Designing a minibinder against a Neptunomonas phage-related protein

The target is a phage-related protein from Neptunomonas, or possibly one domain of it: MKNNYQWLSDMLGKPWRAYATGENVEGVEAWDCWGVVVHAFYQLHGVALDRHLDIPTKSPRSFVRVVAQEITSGHWRQISHQKHGCVVLLATATRFHHIGIWLDINGGRLLHSTEGVGVALDSSAHLSNYNLVEYWEYVG

The starting binder has 79 residues: VRERALRWLERLRENRRDEGYPAISAAYYVALAIGVEYEESGEDEEVARLAYRIAEEAFRAGNREEAARLVDELYERIR

Structure prediction before any mutation:
């Protein structure tokens, strides 16, 4: 049981870096928001999601291109509530777009990496900071 | 740029009658992404501006019929 979360312990607190999927650059391992989701999906579901390395996430606005590619892929279904291992798409009124993964631990936690904050677990109360919250599950 | 945008829009148009498909959300995110594609490439600034307007209208409108109309408008502009 506790061994299922060693991967999570290893990444918590790591810094955010655009376009990062856990690479160690000059001694610093870092993760962007999609990179966290890709890693978590492999750990939770054994699914190797596309890293979209050909779609650089150089700016916050570039991330929506990854979302568009995934939403139109046919691999996802929107659901009405959180589920363990589902993706959480988030947006503010000012068009800040973000993504994380929901873990059914400690009453429910969002695992995500945010610029300036890094990899963190946040409670469901954190979701109230966003104007749009959507849940998506992988269907193959 | 154009080919990727059309592929995304065609997927939305293929699913417009599927009641389980989240047409509003898909229209919003796809239109935003198209705006970024055209803005960053510099290929057509007018398409970028239209795409951003369509994303905003889809987000604000909140219904499937308007989302479908907006998708068609963007598709016809690009095709």
């Amino acid at each position: 049981m506790k061994n299922n979360y060693q991967w999570l312990s290893d990444m918590l607190g790591k810094p955010w870096r655009a376009y990062a999927t856990g690479e160690n650059v000059e001694g610093v391992e870092a993760w962007d928001c999609w990179g966290v989701v890709v890693h978590a999906f492999y750990q939770l579901h054994g699914v190797a999601l596309d890293r979209h390395l050909d779609i650089p996430t150089k700016s916050p606005r570039s991330f929506v291109r990854v979302v568009a590619q995934e939403i139109t892929s046919g691999h996802w279904r929107q659901i009405s509530h959180q589920k363990h291992g589902c993706v959480v798409l988030l947006a503010t009124a000012t068009r800040f777009h973000h993504i994380g993964i929901w873990l059914d631990i400690n009453g429910g936690r969002l695992l995500h990496s945010t610029e300036g904050v890094g990899v963190a677990l946040d409670s469901s109360a954190h979701l109230s900071n966003y104007n749009l919250v959507e849940y998506w599950e992988y269907v193959g | 740029v154009r080919e990727r945008a059309l592929r995304w829009l065609e997927r939305l148009r293929e699913n417009r009658r599927d009641e389980g498909y989240p047409a509003i959300s898909a229209a919003y995110y796809v239109a935003l992404a198209i705006g970024v594609e055209y803005e960053e490439s510099g290929e057509d600034e007018e398409v970028a501006r239209l795409a951003y307007r369509i994303a905003e209208e889809a987000f604000r409108a909140g219904n499937r019929e308007e989302a479908a109309r907006l998708v068609d408008e963007l598709y016809e502009r690009i095709r």

The site combines a target helix, running from R61 to S73, with neighboring strands that carry Q78, R95, H97, E134 and W136. The binder lays its second helix across this surface, with further contacts from its first and third helices and a loop. All structures and outcomes here are computed, and none has been checked by experiment.

The first design makes the changes W8N and V30E. Binder W8, in the first helix, rests against target R65 and A68 and hydrogen bonds to Q69, while V30, in the second, also touches A68. Predicted binding is far weaker. No reliable bound arrangement emerges, but replacing the nonpolar cover over A68 with polar and charged groups is a plausible cause.

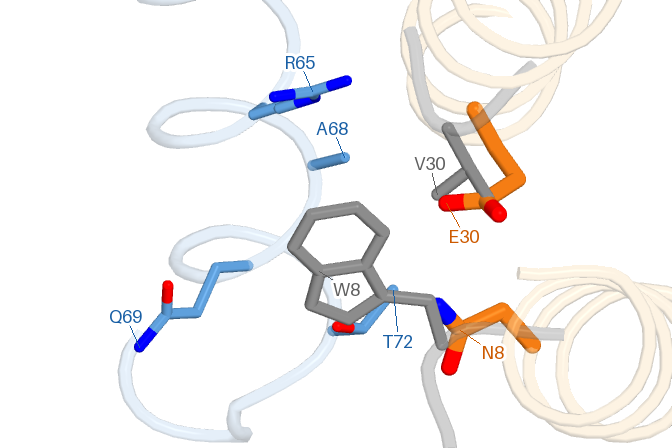
W8N and V30E near target R65, A68, Q69 and T72, with old side chains gray, new ones orange and target residues blue. The close-ups each come from a single predicted structure, whose polar contacts are dashed; the description keeps to bonds found in a majority of the models.

Working again from the start, A33K replaces a second-helix alanine that sits against target V64. This design scores far below the current lead. The lysine lies against target A68, and binder W8 loses its hold on R65, A68 and Q69. The long side chain probably crowds the tryptophan out.

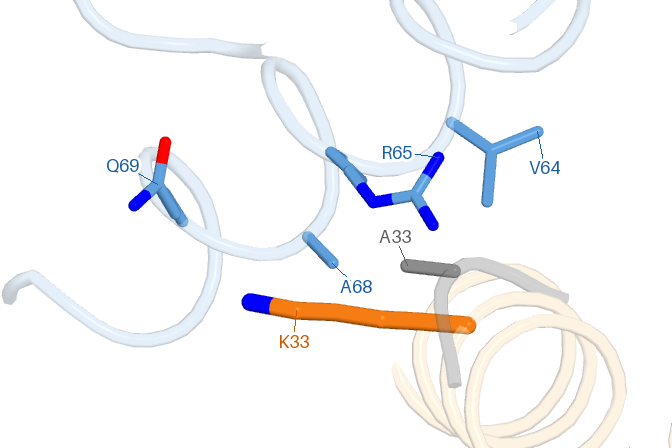
A33K with target V64, R65, A68 and Q69.

Y29N and E39W both alter the second helix. Y29 nestles among target V67, L89, H97 and L132, and E39 forms a salt bridge with target R61. The result is a much poorer predicted binder. N29 keeps only V67 and a hydrogen bond to H97, while W39 finds no lasting partner. Either the underfilled hydrophobic patch or the missing charge pair could be responsible.

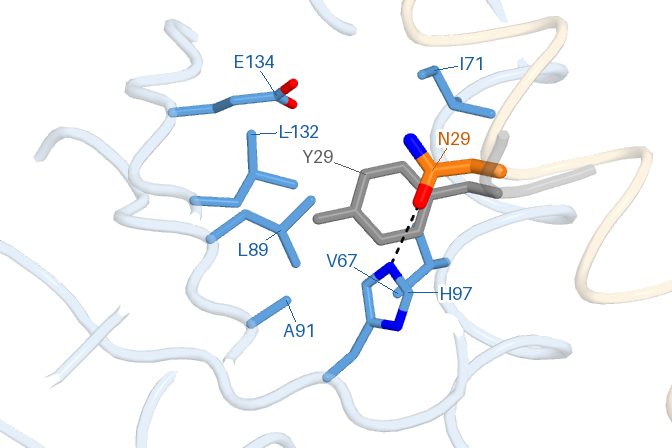
Y29N among target V67, I71, L89, A91, H97, L132 and E134.

The next design pairs W8T with E40N. W8 covers target R65 and A68, and E40, in the second helix, hydrogen bonds to target S62 and pairs with R65. It scores far below the current lead. The binder cannot be placed with confidence, perhaps because both changes remove a partner of R65.

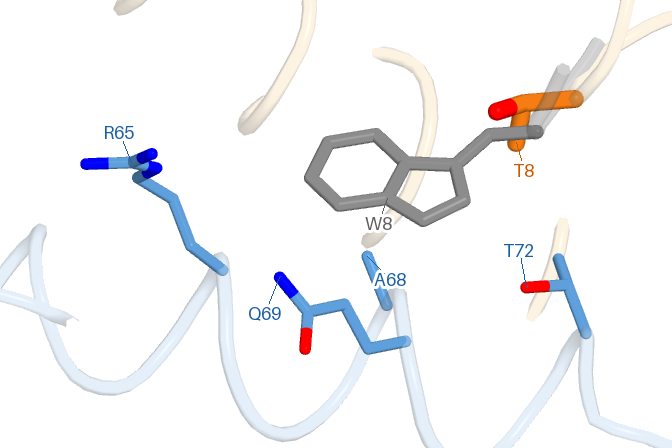
W8T beside target R65, A68, Q69 and T72.

E19P changes a loop residue with no stable target contact, and Y52E changes a third-helix tyrosine that hydrogen bonds to target R61. Together they give a better predicted binder, which becomes the current lead. E52 forms a salt bridge with target R95, while P19 stays off the target. An acid suits this arginine-rich area and proline may stiffen the loop, so either could contribute.

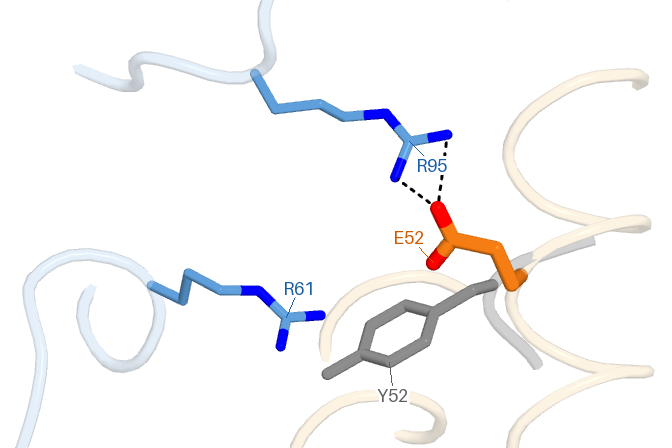
Y52E with target R61 and R95.

On this background come L32I and E56I. Second-helix L32 lies against target V64 and R95, and third-helix E56 now only grazes R95. Predicted binding is about the same, and the changes are not kept. Both isoleucines touch target T94, and I32 retains V64. Binder E39 takes over from E52 in pairing with R95, so gains and losses may cancel.

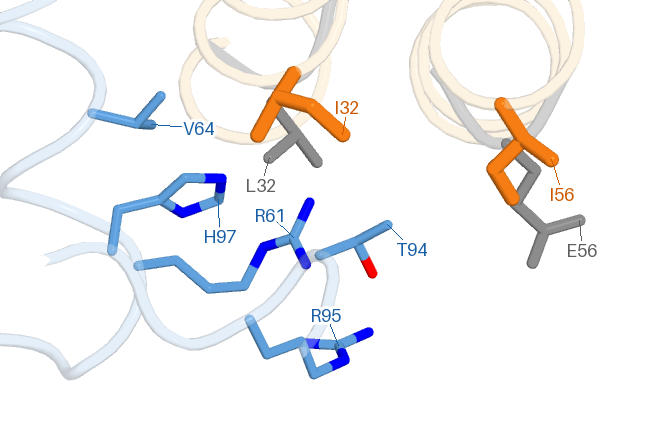
L32I and E56I near target R61, V64, T94, R95 and H97.

L32P replaces the same leucine, alongside E40N, which removes an acid bonded to target S59 and R65. This design is predicted to bind far more weakly. P32 touches V64 but not R95, and N40 hydrogen bonds to target R61. Proline lacks the backbone hydrogen a helix needs and may distort this one, though the lost salt bridge could matter too.

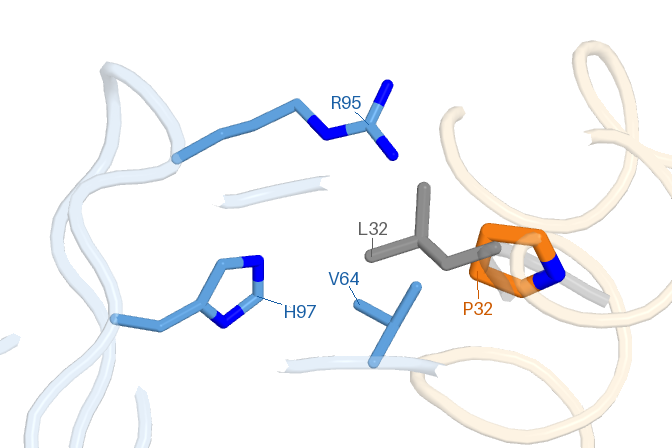
L32P with target V64, R95 and H97.

N15R and Y21F act on the first helix and the loop after it. N15 hydrogen bonds to the backbone of target T72, while Y21 leans on target I71 and bonds to its backbone. Predicted binding is stronger, and both changes join the current lead. R15 bonds to the backbones of T72 and S73 and lies along S73 and G74, while F21 only brushes I71. Arginine plausibly suits the exposed carbonyls at the end of the target helix, although its effect is not tested alone.

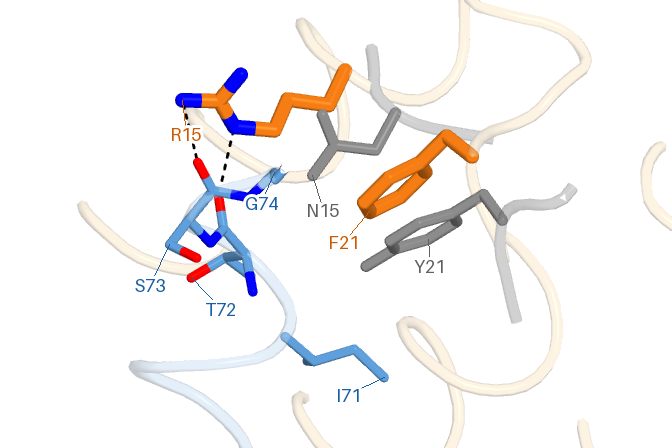
N15R and Y21F beside target I71, T72, S73 and G74.

E37L swaps out a second-helix glutamate that both lies against target R65 and forms a salt bridge with it. The design scores below the current lead. Leucine still touches R65 but cannot complement its charge, which suggests that the charge pair adds something beyond simple contact.

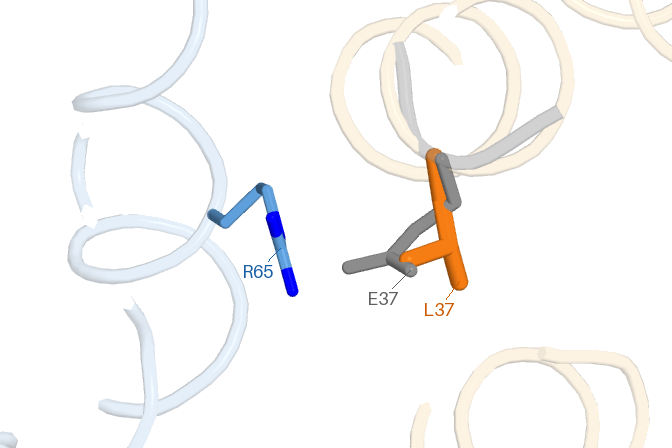
E37L next to target R65.

P22L comes together with E52Y, which restores the original tyrosine. Loop residue P22 rests on target W136, and E52 at this stage pairs with both R61 and R95. Predicted binding is much weaker. L22 reaches target I71, Q78 and W136, while Y52 offers only a hydrogen bond to R61. The wider contact apparently fails to make up for losing the salt bridges, the proline's rigidity, or both.

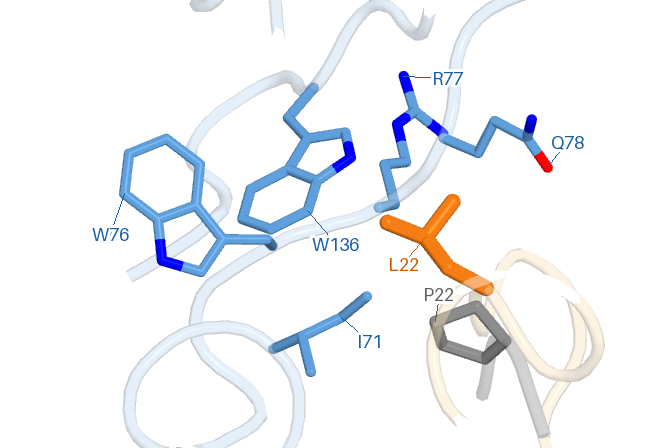
P22L among target I71, W76, R77, Q78 and W136.

A related design replaces the same residues using P22I and E52Y. It is a poorer predicted binder than the current lead. I22 touches target Q78 instead of W136, and Y52 again bonds to R61. The shared loss of E52 may hurt both designs. The milder drop here points to a role for position 22, though the contacts do not explain why isoleucine fares better than leucine.

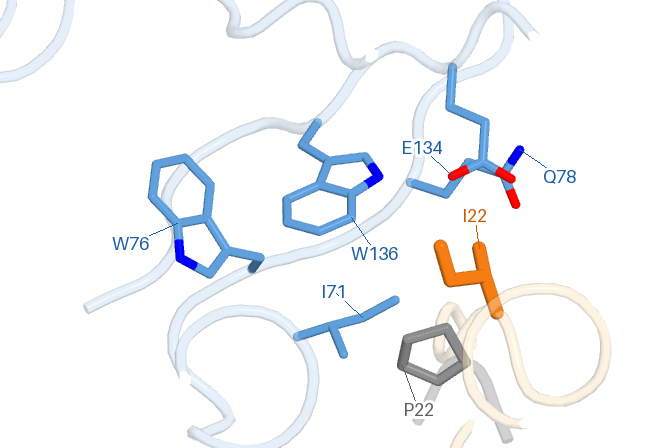
P22I among target I71, W76, Q78, E134 and W136.

L12Q alters a first-helix leucine that only skims target T72. The design scores about level with the current lead, which stays in place. Glutamine makes similarly faint contact, and although nearby loop contacts shift, this edge position seems to accept either side chain.

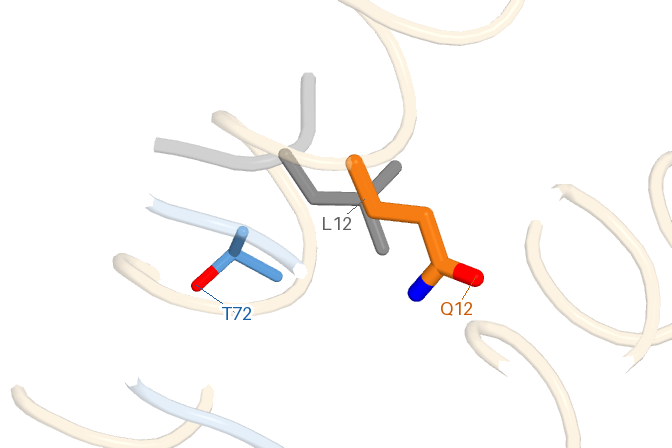
L12Q next to target T72.

Next are R15K and V36T. R15 holds the backbone of target T72 and S73, and V36, in the second helix, touches target R61. The pair is predicted to bind far more weakly. T36 keeps its contact and adds a hydrogen bond to R61, but K15 has no persistent partner. Lysine probably cannot reproduce the spread of hydrogen bonds from arginine's flat, branched tip, though threonine may also weaken the helix.

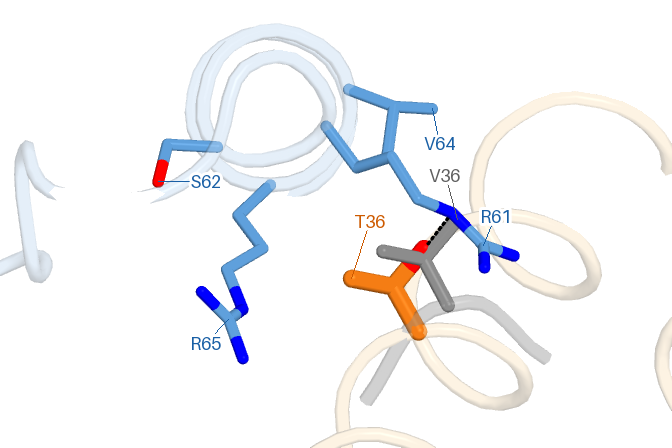
V36T with target R61, S62, V64 and R65.

E56R reverses the charge of a third-helix residue that, in the current lead, forms a salt bridge with target R95. Predicted binding is weaker. R56 makes no lasting contact with the target, as would be expected when an attraction to R95 turns into repulsion.

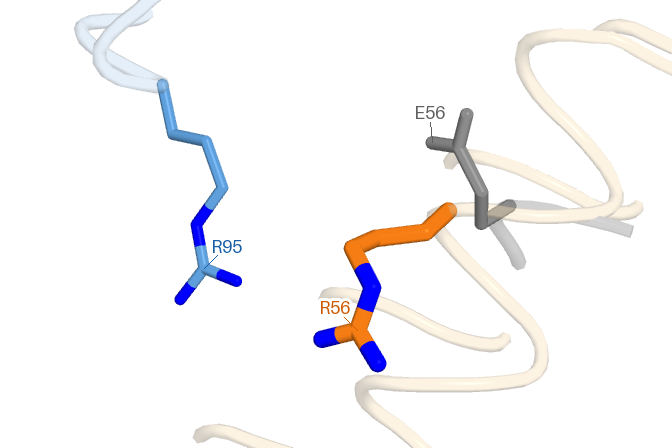
E56R next to target R95.

V30K replaces a second-helix valine that now lightly touches target A68 and T72. This design scores far below the current lead. The lysine itself only grazes A68, Q69 and T72, but binder W8 loses its contacts with R65, A68 and Q69. As with A33K, the damage seems to come from dislodging a neighbor.

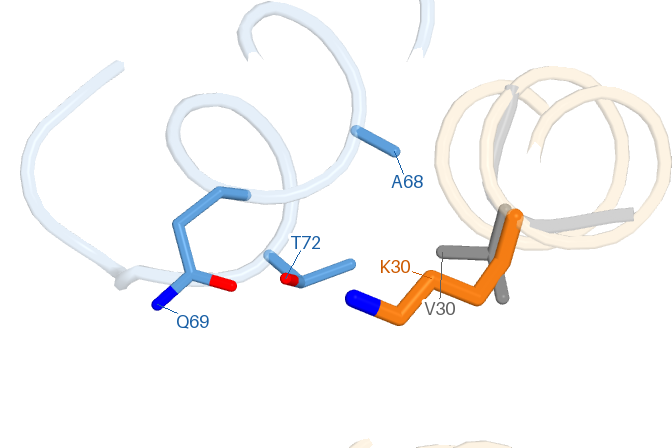
V30K beside target A68, Q69 and T72.

S25R changes a second-helix serine that hydrogen bonds to target Q78 and touches W136. The design is predicted to bind more tightly and becomes the current lead. R25 keeps the W136 contact and forms a salt bridge with target E134. Arginine likely fits because it is long enough to lie against the ring while reaching the acid.

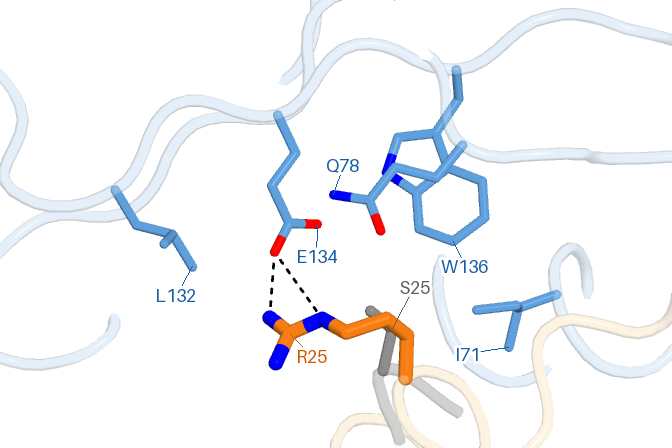
S25R among target I71, Q78, L132, E134 and W136.

The best design overall carries N15R, E19P, Y21F, S25R and Y52E. It is a far better predicted binder than the start, with a confidently modelled interface. Its sequence is: VRERALRWLERLRERRRDPGFPAIRAAYYVALAIGVEYEESGEDEEVARLAERIAEEAFRAGNREEAARLVDELYERIR

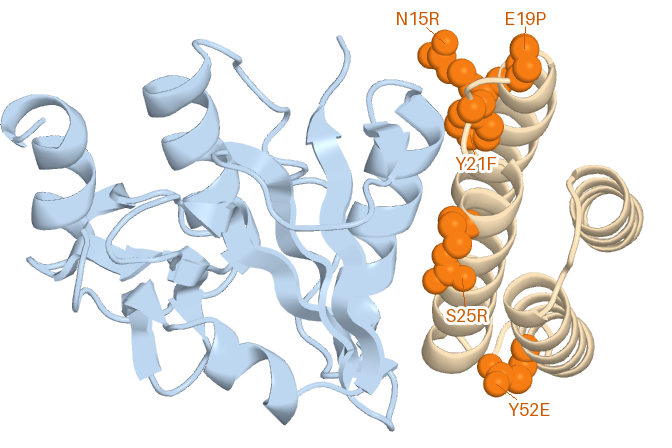
The final complex, with the target pale blue, the binder pale orange and side chains that differ from the start as orange spheres.

The predictions favor a binder with a hydrophobic center and matched charges around it. In the center, binder W8 covers target R65, A68 and Q69, Y29 fills the patch at V67, I71 and L89, and L32 and a small A33 meet V64. Every design that removes W8 or Y29 scores far lower, although each also carries another change.

Around that center, the target's arginines call for acids: binder E37 and E40 for R65, E39 for R61, and E52 and E56 near R95. Single changes support this at positions 37 and 56. At the other end of the site, the predictions favor arginine at binder position 25, against target E134 and W136, and probably at 15, against the end of the target helix.

The things to avoid are lysine at binder positions 30 and 33, where it appears to displace W8, and uncompensated loss of the salt bridges. On the less certain evidence of paired changes, the predictions also favor keeping proline in the loop at position 22 and out of the helix at position 32.